Biochemist: The target is a Cupin 2 conserved barrel domain protein from Protofrankia: MHVSVTAGTALPHDVEATLVRQGLRPYRWSAGPGEIFDEHTHAQHKVLFCVNGKIIFRVGGTDWPMRPGDRLDLPANTRHEAIAGPAGATCVEAFLPATGPQPGDVSV

The starting minibinder is: QQQQQLQQQQQEVIDYLERQEPKQSEADRKLIREMIEILRRNPILDDIEDMYHLLDLEEKLPEKERKALRKFFV

A model of the two together, with the target as the first chain:
């Protein structure tokens, strides 16, 4: 599995409810203009949806810009950093358990 | 090597939480101590239930602390 950004169509009315129905625990957060998230990693695969604004994730020197409707997949143990756009960003994310829903099972 | 990077990252979180704990209310200090306990018990945080337990605790902290910790979970 590699890092990917998948362009989406219109987001559902309630992204969180959709993810909960798929067995995930969604987490919503917002970033201010130009806010920087320093490089880090986590042990779980993360699925993240940009729901408002813009944010760029950087992985291994490659930029992955995101607009509302876009989905990011970060495989387990992938180092990443991010910077929010000039108007900030709002994202909804969920971590995937090793033995639960797979990335292909997640859709909104 | 990935485990060493995770352990180092989580130690930075522990260090931050230890610096903030004495500055907080009694209720918030209890939350911070519980977060530190989880991080020490599972320093690579590979148990997803521990990850979500930390997120639940973080959401109960004041906005300033929530914002400072968010980068470790995003």

Structural biologist: None of these binders has been made or assayed; structures and binding effects alike are predictions.

Biochemist: Binder Lys71 forms a salt bridge with target Asp38 and a backbone hydrogen bond to His40. What consequence does K71R have for binding?

Structural biologist: Essentially none is predicted, so the starting design remains our baseline. Arginine keeps the positive charge and both interactions.

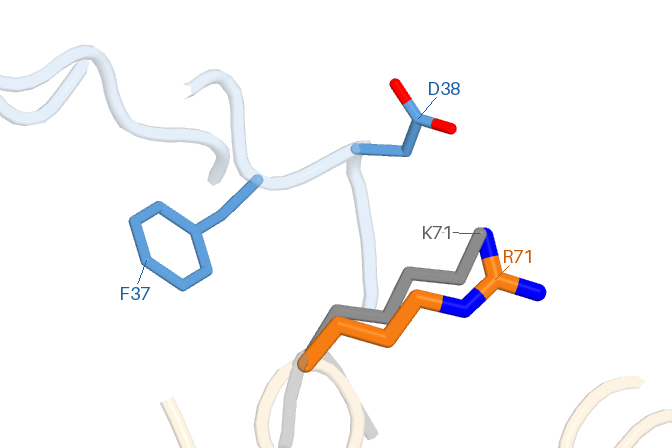
K71R near target Phe37 and Asp38, with the old side chain gray, the new one orange and target residues blue. The close-ups each come from a single predicted structure, whose polar contacts are dashed; the discussion ignores those that don't recur across predictions.

Biochemist: Binder Gln5 touches target Arg79; Gln9, target His40 and Thr41; Ile48, target Gln44 and Phe95 through Pro97; and Arg70, target Trp29, Ser30, Glu35 and Phe37. Do Q5R, Q9H, I48V and R70H together do anything?

Structural biologist: Yes, they weaken predicted binding, and the baseline stays. Binder Arg5 faces a like charge in target Arg79, and the swapped residues lose target Thr41, Leu96, Ser30, Glu35 and Phe37. Repulsion and lost contacts may both contribute.

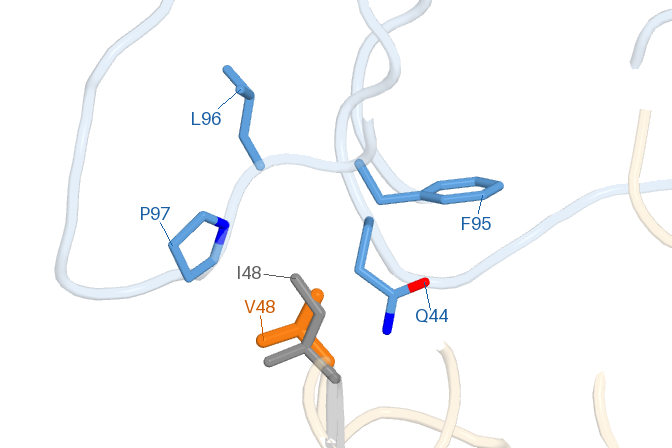
I48V beside target Gln44, Phe95, Leu96 and Pro97.

Biochemist: Binder Leu6 rests against target Thr41 and His42, Glu49 pairs with target Arg25, Tyr52 contacts target Arg25 and Phe95, and Phe72 grazes target His40. Tell me whether L6E, E49R, Y52V and F72L affect binding.

Structural biologist: They seem to: predicted binding is far weaker, so they are dropped. No reliable placement emerges, though reversing a charge beside target Arg25 and removing the tyrosine ring are plausible causes.

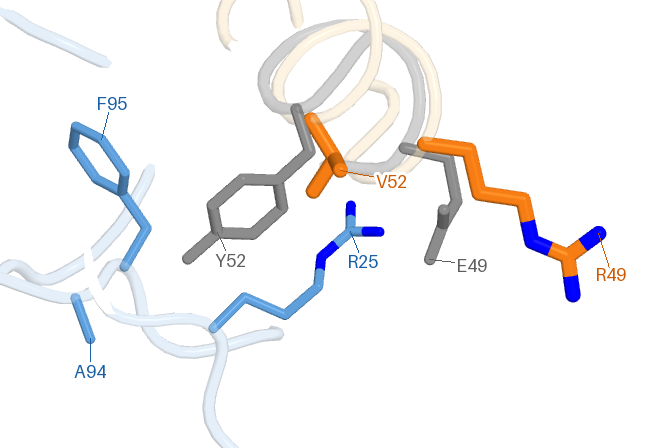
Y52V and E49R, laid onto the earlier pose, near target Arg25, Ala94 and Phe95.

Biochemist: Binder Gln2, at the start of helix 1, touches target Asn77. What follows from Q2P?

Structural biologist: Predicted binding becomes stronger, and this candidate becomes the baseline. Proline keeps that contact, while binder Leu6 gains target Ala43. Proline is well tolerated at helix starts and may steady this one.

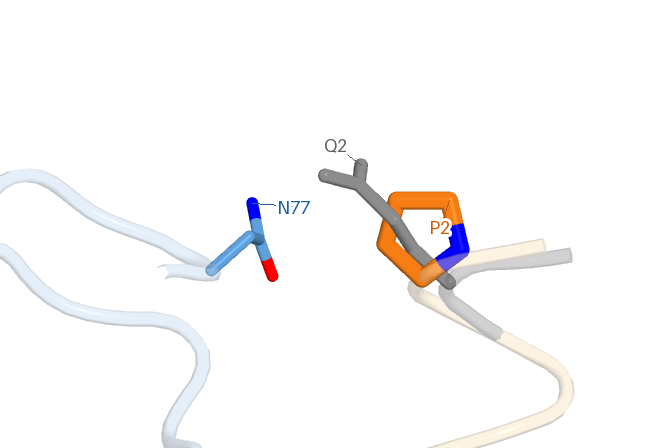
Q2P beside target Asn77.

Biochemist: Binder Glu26, in helix 2, has no lasting target contact. Does E26P do anything at all?

Structural biologist: Not really; it is predicted to be neutral and isn't kept. Proline also stays clear of the target.

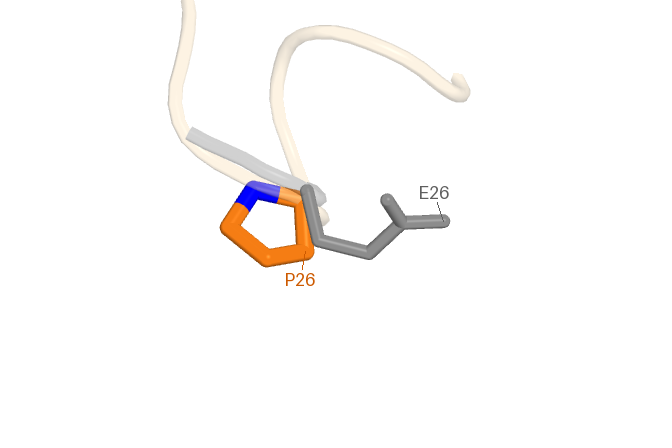
E26P, with no target residue near enough to draw.

Biochemist: Binder Phe72, in helix 4, only brushes target His40. Tell me whether F72W affects binding.

Structural biologist: It doesn't appear to in the predictions, so the baseline holds. Tryptophan merely skims target His40 and His42, suggesting the larger ring adds little packing.

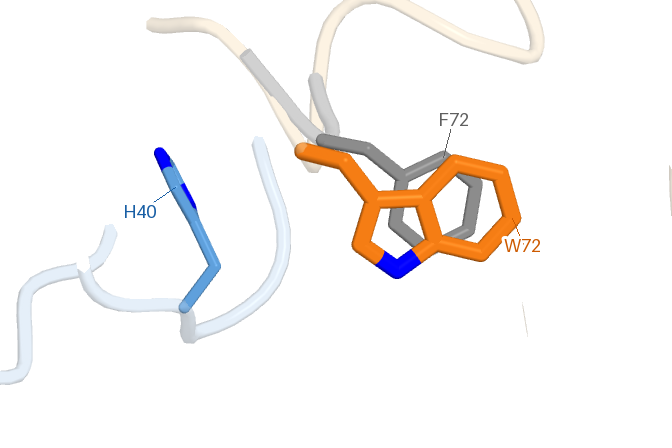
F72W beside target His40.

Biochemist: In binder helix 3, Glu49 pairs with target Arg25 and Glu59 leans on target Tyr27. What consequence do E49W and E59F have?

Structural biologist: Modelled binding becomes much weaker, and neither is kept. Neither ring finds a steady contact, and binder Tyr52 loses its hydrogen bond to target Arg25 and its packing against Phe95. The added bulk may unseat the helix.

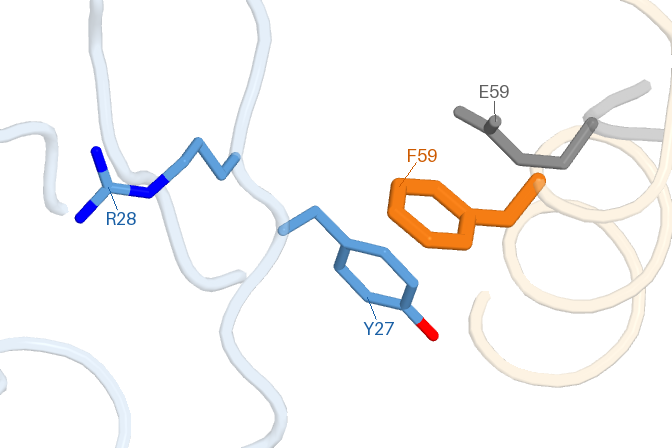
E59F near target Tyr27 and Arg28.

Biochemist: Binder Glu59 touches target Tyr27, while Phe73 grazes target His42, Glu93 and Phe95. Do E59W and F73N do anything?

Structural biologist: Yes, they greatly weaken predicted binding, so the baseline stands. There is no dependable pose to explain why, and either swap could be responsible.

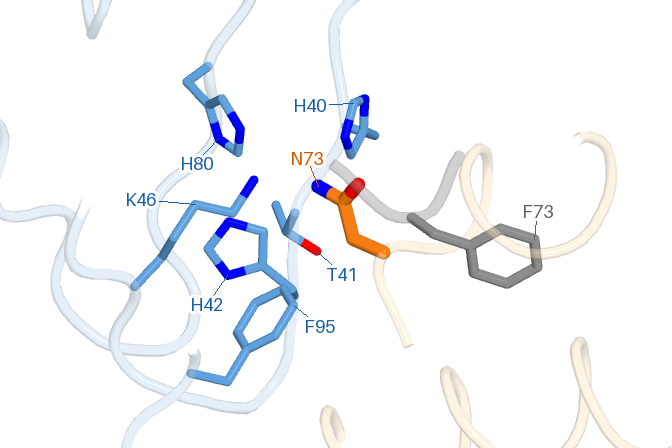
F73N among target His40, His42, Lys46, His80 and Phe95.

Biochemist: Binder Leu55, in helix 3, lies against target Tyr27. Tell me whether L55A affects binding.

Structural biologist: It seems to: computed binding weakens sharply, so leucine stays. Alanine loses the contact, and binder Tyr52 again loosens from target Arg25 and Phe95. Leucine's hydrophobic bulk probably supports this whole patch.

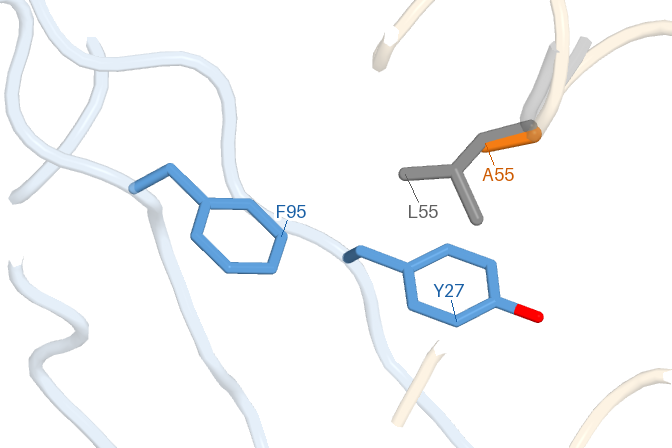
L55A near target Tyr27 and Phe95.

Biochemist: In binder helix 4, Lys64 has no steady target partner and Phe72 brushes target His40. What do K64P and F72Y mean for binding?

Structural biologist: It is predicted to strengthen, and both join the baseline. Binder Tyr72 settles against target His40 and Lys71 against target Asp38, though binder Val74 loses its backbone hydrogen bond to His40. Closer ring packing or proline's rigidity could be responsible.

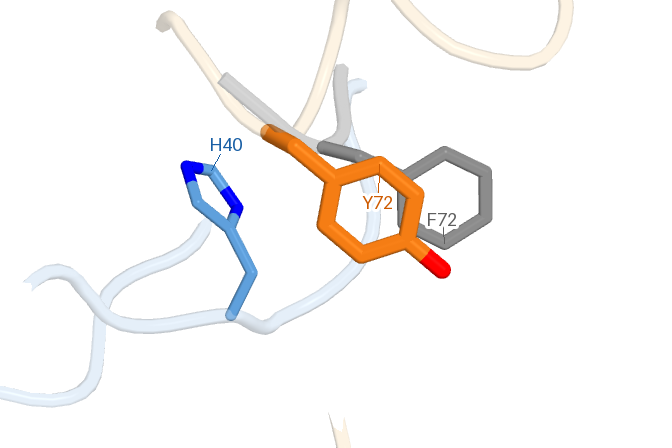
F72Y beside target His40.

Biochemist: Binder Glu59 now only grazes target Tyr27, and Ala68 has no stable target contact. Do E59Q and A68I do anything?

Structural biologist: Yes, they weaken predicted binding and are discarded. Binder Gln59 packs against target Tyr27, binder Glu49 replaces Asp56 in pairing with target Arg25, and binder Arg70 loses target Phe37. These mixed changes don't clearly explain the decline.

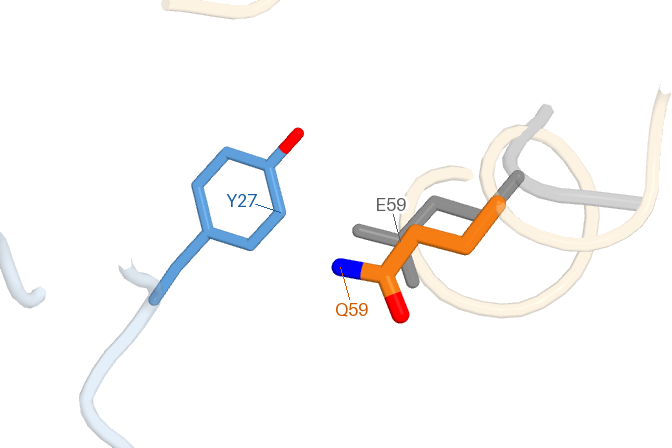
E59Q beside target Tyr27.

Biochemist: Binder Gln9 contacts target His40 and Thr41. In the binder's loop, Ile44 skims target Ala43 and the Leu45 backbone bonds to target Gln44. Binder Phe73 grazes target Tyr27, Lys46, Glu93 and Phe95. Tell me whether Q9E, I44L, L45F and F73W matter.

Structural biologist: They seem to: predicted binding falls steeply, and the baseline stays. The candidate has no trustworthy placement, leaving the cause unresolved.

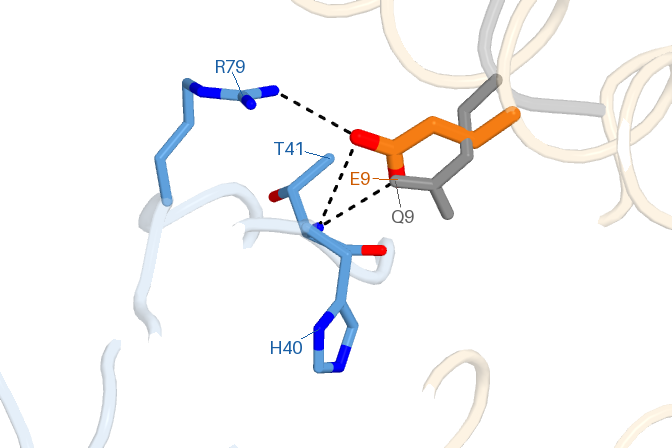
Q9E near target His40, Thr41 and Arg79.

Biochemist: Binder Leu6, Gln9 and Tyr72 cover target His40 through Ala43, while Ile48 meets target Gln44 and Phe95 through Pro97. What consequence do L6M, Q9S, I48W and Y72Q have?

Structural biologist: Predicted binding becomes far weaker, so none carries forward. The binder adopts another pose, with its Trp48 against target Ile56, Arg58 and Glu81 through Ile83, and its Ser9 and Gln72 disengaged. Tryptophan may not fit the original site, or losing the His40 contacts may release the binder.

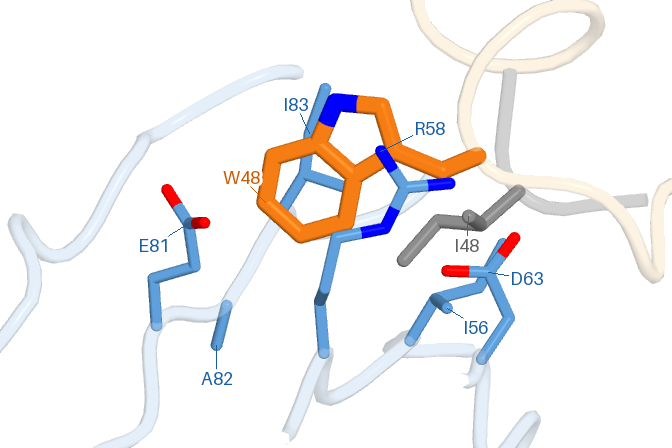
I48W, with the old binder laid onto the new pose, near target Ile56, Arg58, Asp63 and Glu81 through Ile83.

Biochemist: Binder Tyr52 packs against target Arg25 and Phe95 and hydrogen bonds to both backbones; binder Phe73 makes only glancing contacts. Do Y52E and F73M do anything?

Structural biologist: Yes, they weaken modelled binding and aren't kept. Binder Glu52 retains only the packing against target Arg25, and Met73's contacts remain light. A complementary charge probably can't replace tyrosine's ring and hydrogen bonds, though F73M may contribute.

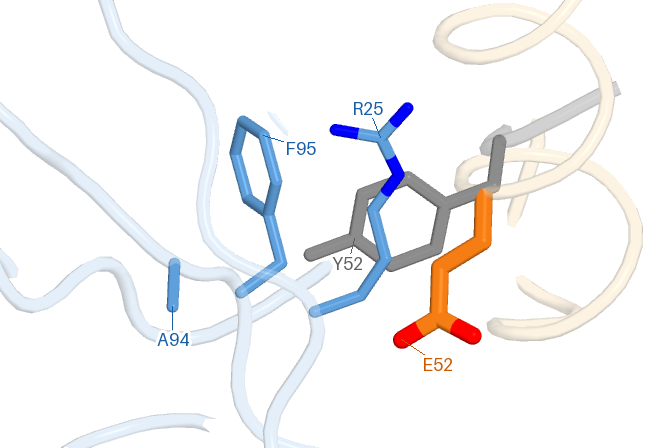
Y52E near target Arg25, Ala94 and Phe95.

Biochemist: Binder Leu39 has no steady target contact, Asp47 brushes target Gln44, Met51 touches target Phe95, and Tyr72 meets target His40. Tell me whether L39A, D47S, M51F and Y72F affect binding.

Structural biologist: They aren't predicted to, so the baseline holds. Binder Phe51 adds target Gln44 and Phe72 keeps target His40, but binder Lys71 loses its salt bridge to target Asp38. Gains and losses may cancel.

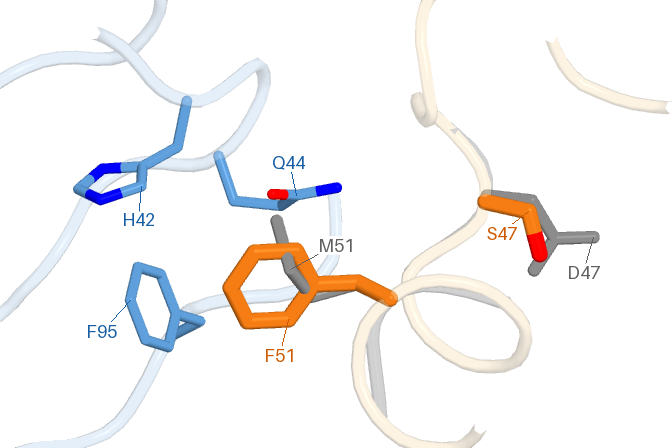
M51F and D47S near target His42, Gln44 and Phe95.

Biochemist: Binder Met51 touches target Phe95, while binder Glu49, Glu58 and Glu65 currently lack steady target contacts. What follows from E49D, M51F, E58S and E65Q?

Structural biologist: Predicted binding becomes stronger, making this the baseline. Binder Phe51 spans target His42, Gln44 and Phe95, while the other three stay disengaged. Hydrogen bonds form from binder Glu59 to target Tyr27 and from the binder's Val74 backbone to target His40. Broader packing may help, but no swap is isolated.

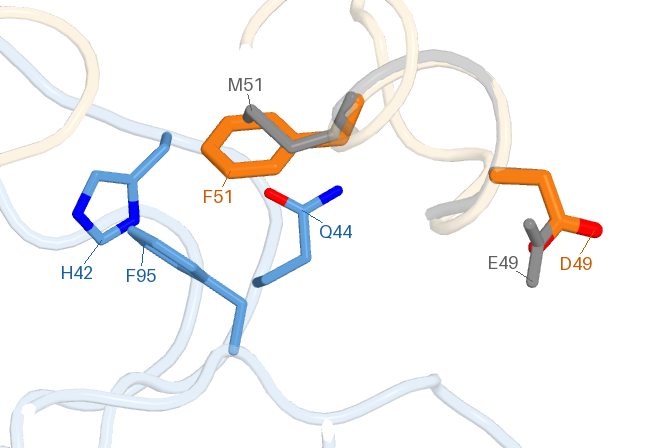
M51F and E49D near target His42, Gln44 and Phe95.

Biochemist: Binder Phe51 covers that patch, and Arg70 contacts target Ser30, Glu35 and Phe37. Do F51M and R70K do anything at all?

Structural biologist: Not really; predicted binding is similar, and the baseline stays. Binder Met51 keeps only target Phe95, while Lys70 trades the salt bridge with target Glu35 for packing against Trp29. Phenylalanine alone may therefore not explain the previous gain.

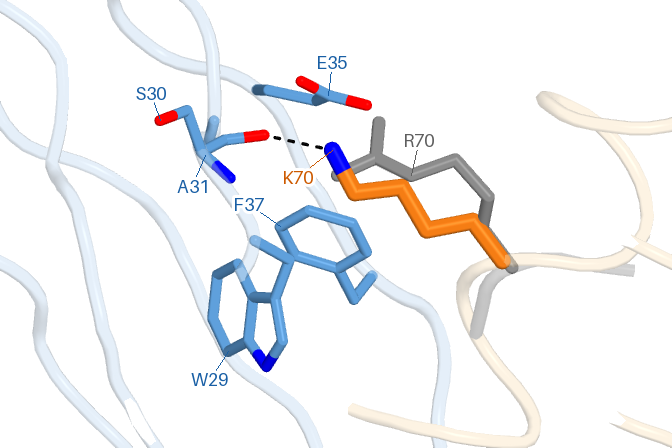
R70K near target Trp29, Ser30, Glu35 and Phe37.

Biochemist: Which candidate is best overall?

Structural biologist: The one carrying Q2P, E49D, M51F, E58S, K64P, E65Q and F72Y, predicted to bind far better than the start: QPQQQLQQQQQEVIDYLERQEPKQSEADRKLIREMIEILRRNPILDDIDDFYHLLDLSEKLPEPQRKALRKYFV

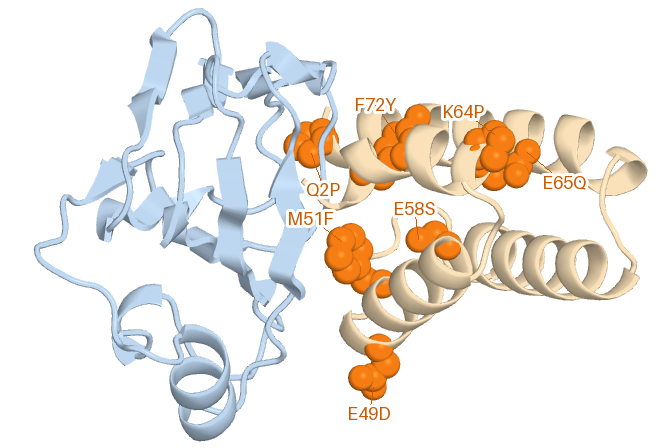
The final complex, with the target pale blue, the binder pale orange and side chains that differ from the start as orange spheres.

Biochemist: What does this target want from a binder?

Structural biologist: The predictions favor a hydrophobic face on helix 3 against the target surface around Tyr27 and Phe95. Binder Leu55 has the clearest support. Combined swaps suggest keeping aliphatic Ile48, methionine or phenylalanine at 51, and Tyr52 for both packing and hydrogen bonding.

Elsewhere, the favored binders start helix 1 with Pro2 and meet the target's His40 loop with hydrophobic Leu6, polar Gln9 and an aromatic ring at 72. They keep positive side chains at 70 and 71, near target Glu35 and Asp38, and Val74 against target Trp29 and Phe37.

The predictions disfavor shrinking binder Leu55 to alanine. Less certainly, since these swaps come in groups, they disfavor positive charges facing target Arg25 or Arg79, bulky aromatics at binder positions 48, 49 or 59, and replacing binder Tyr52 or Phe73.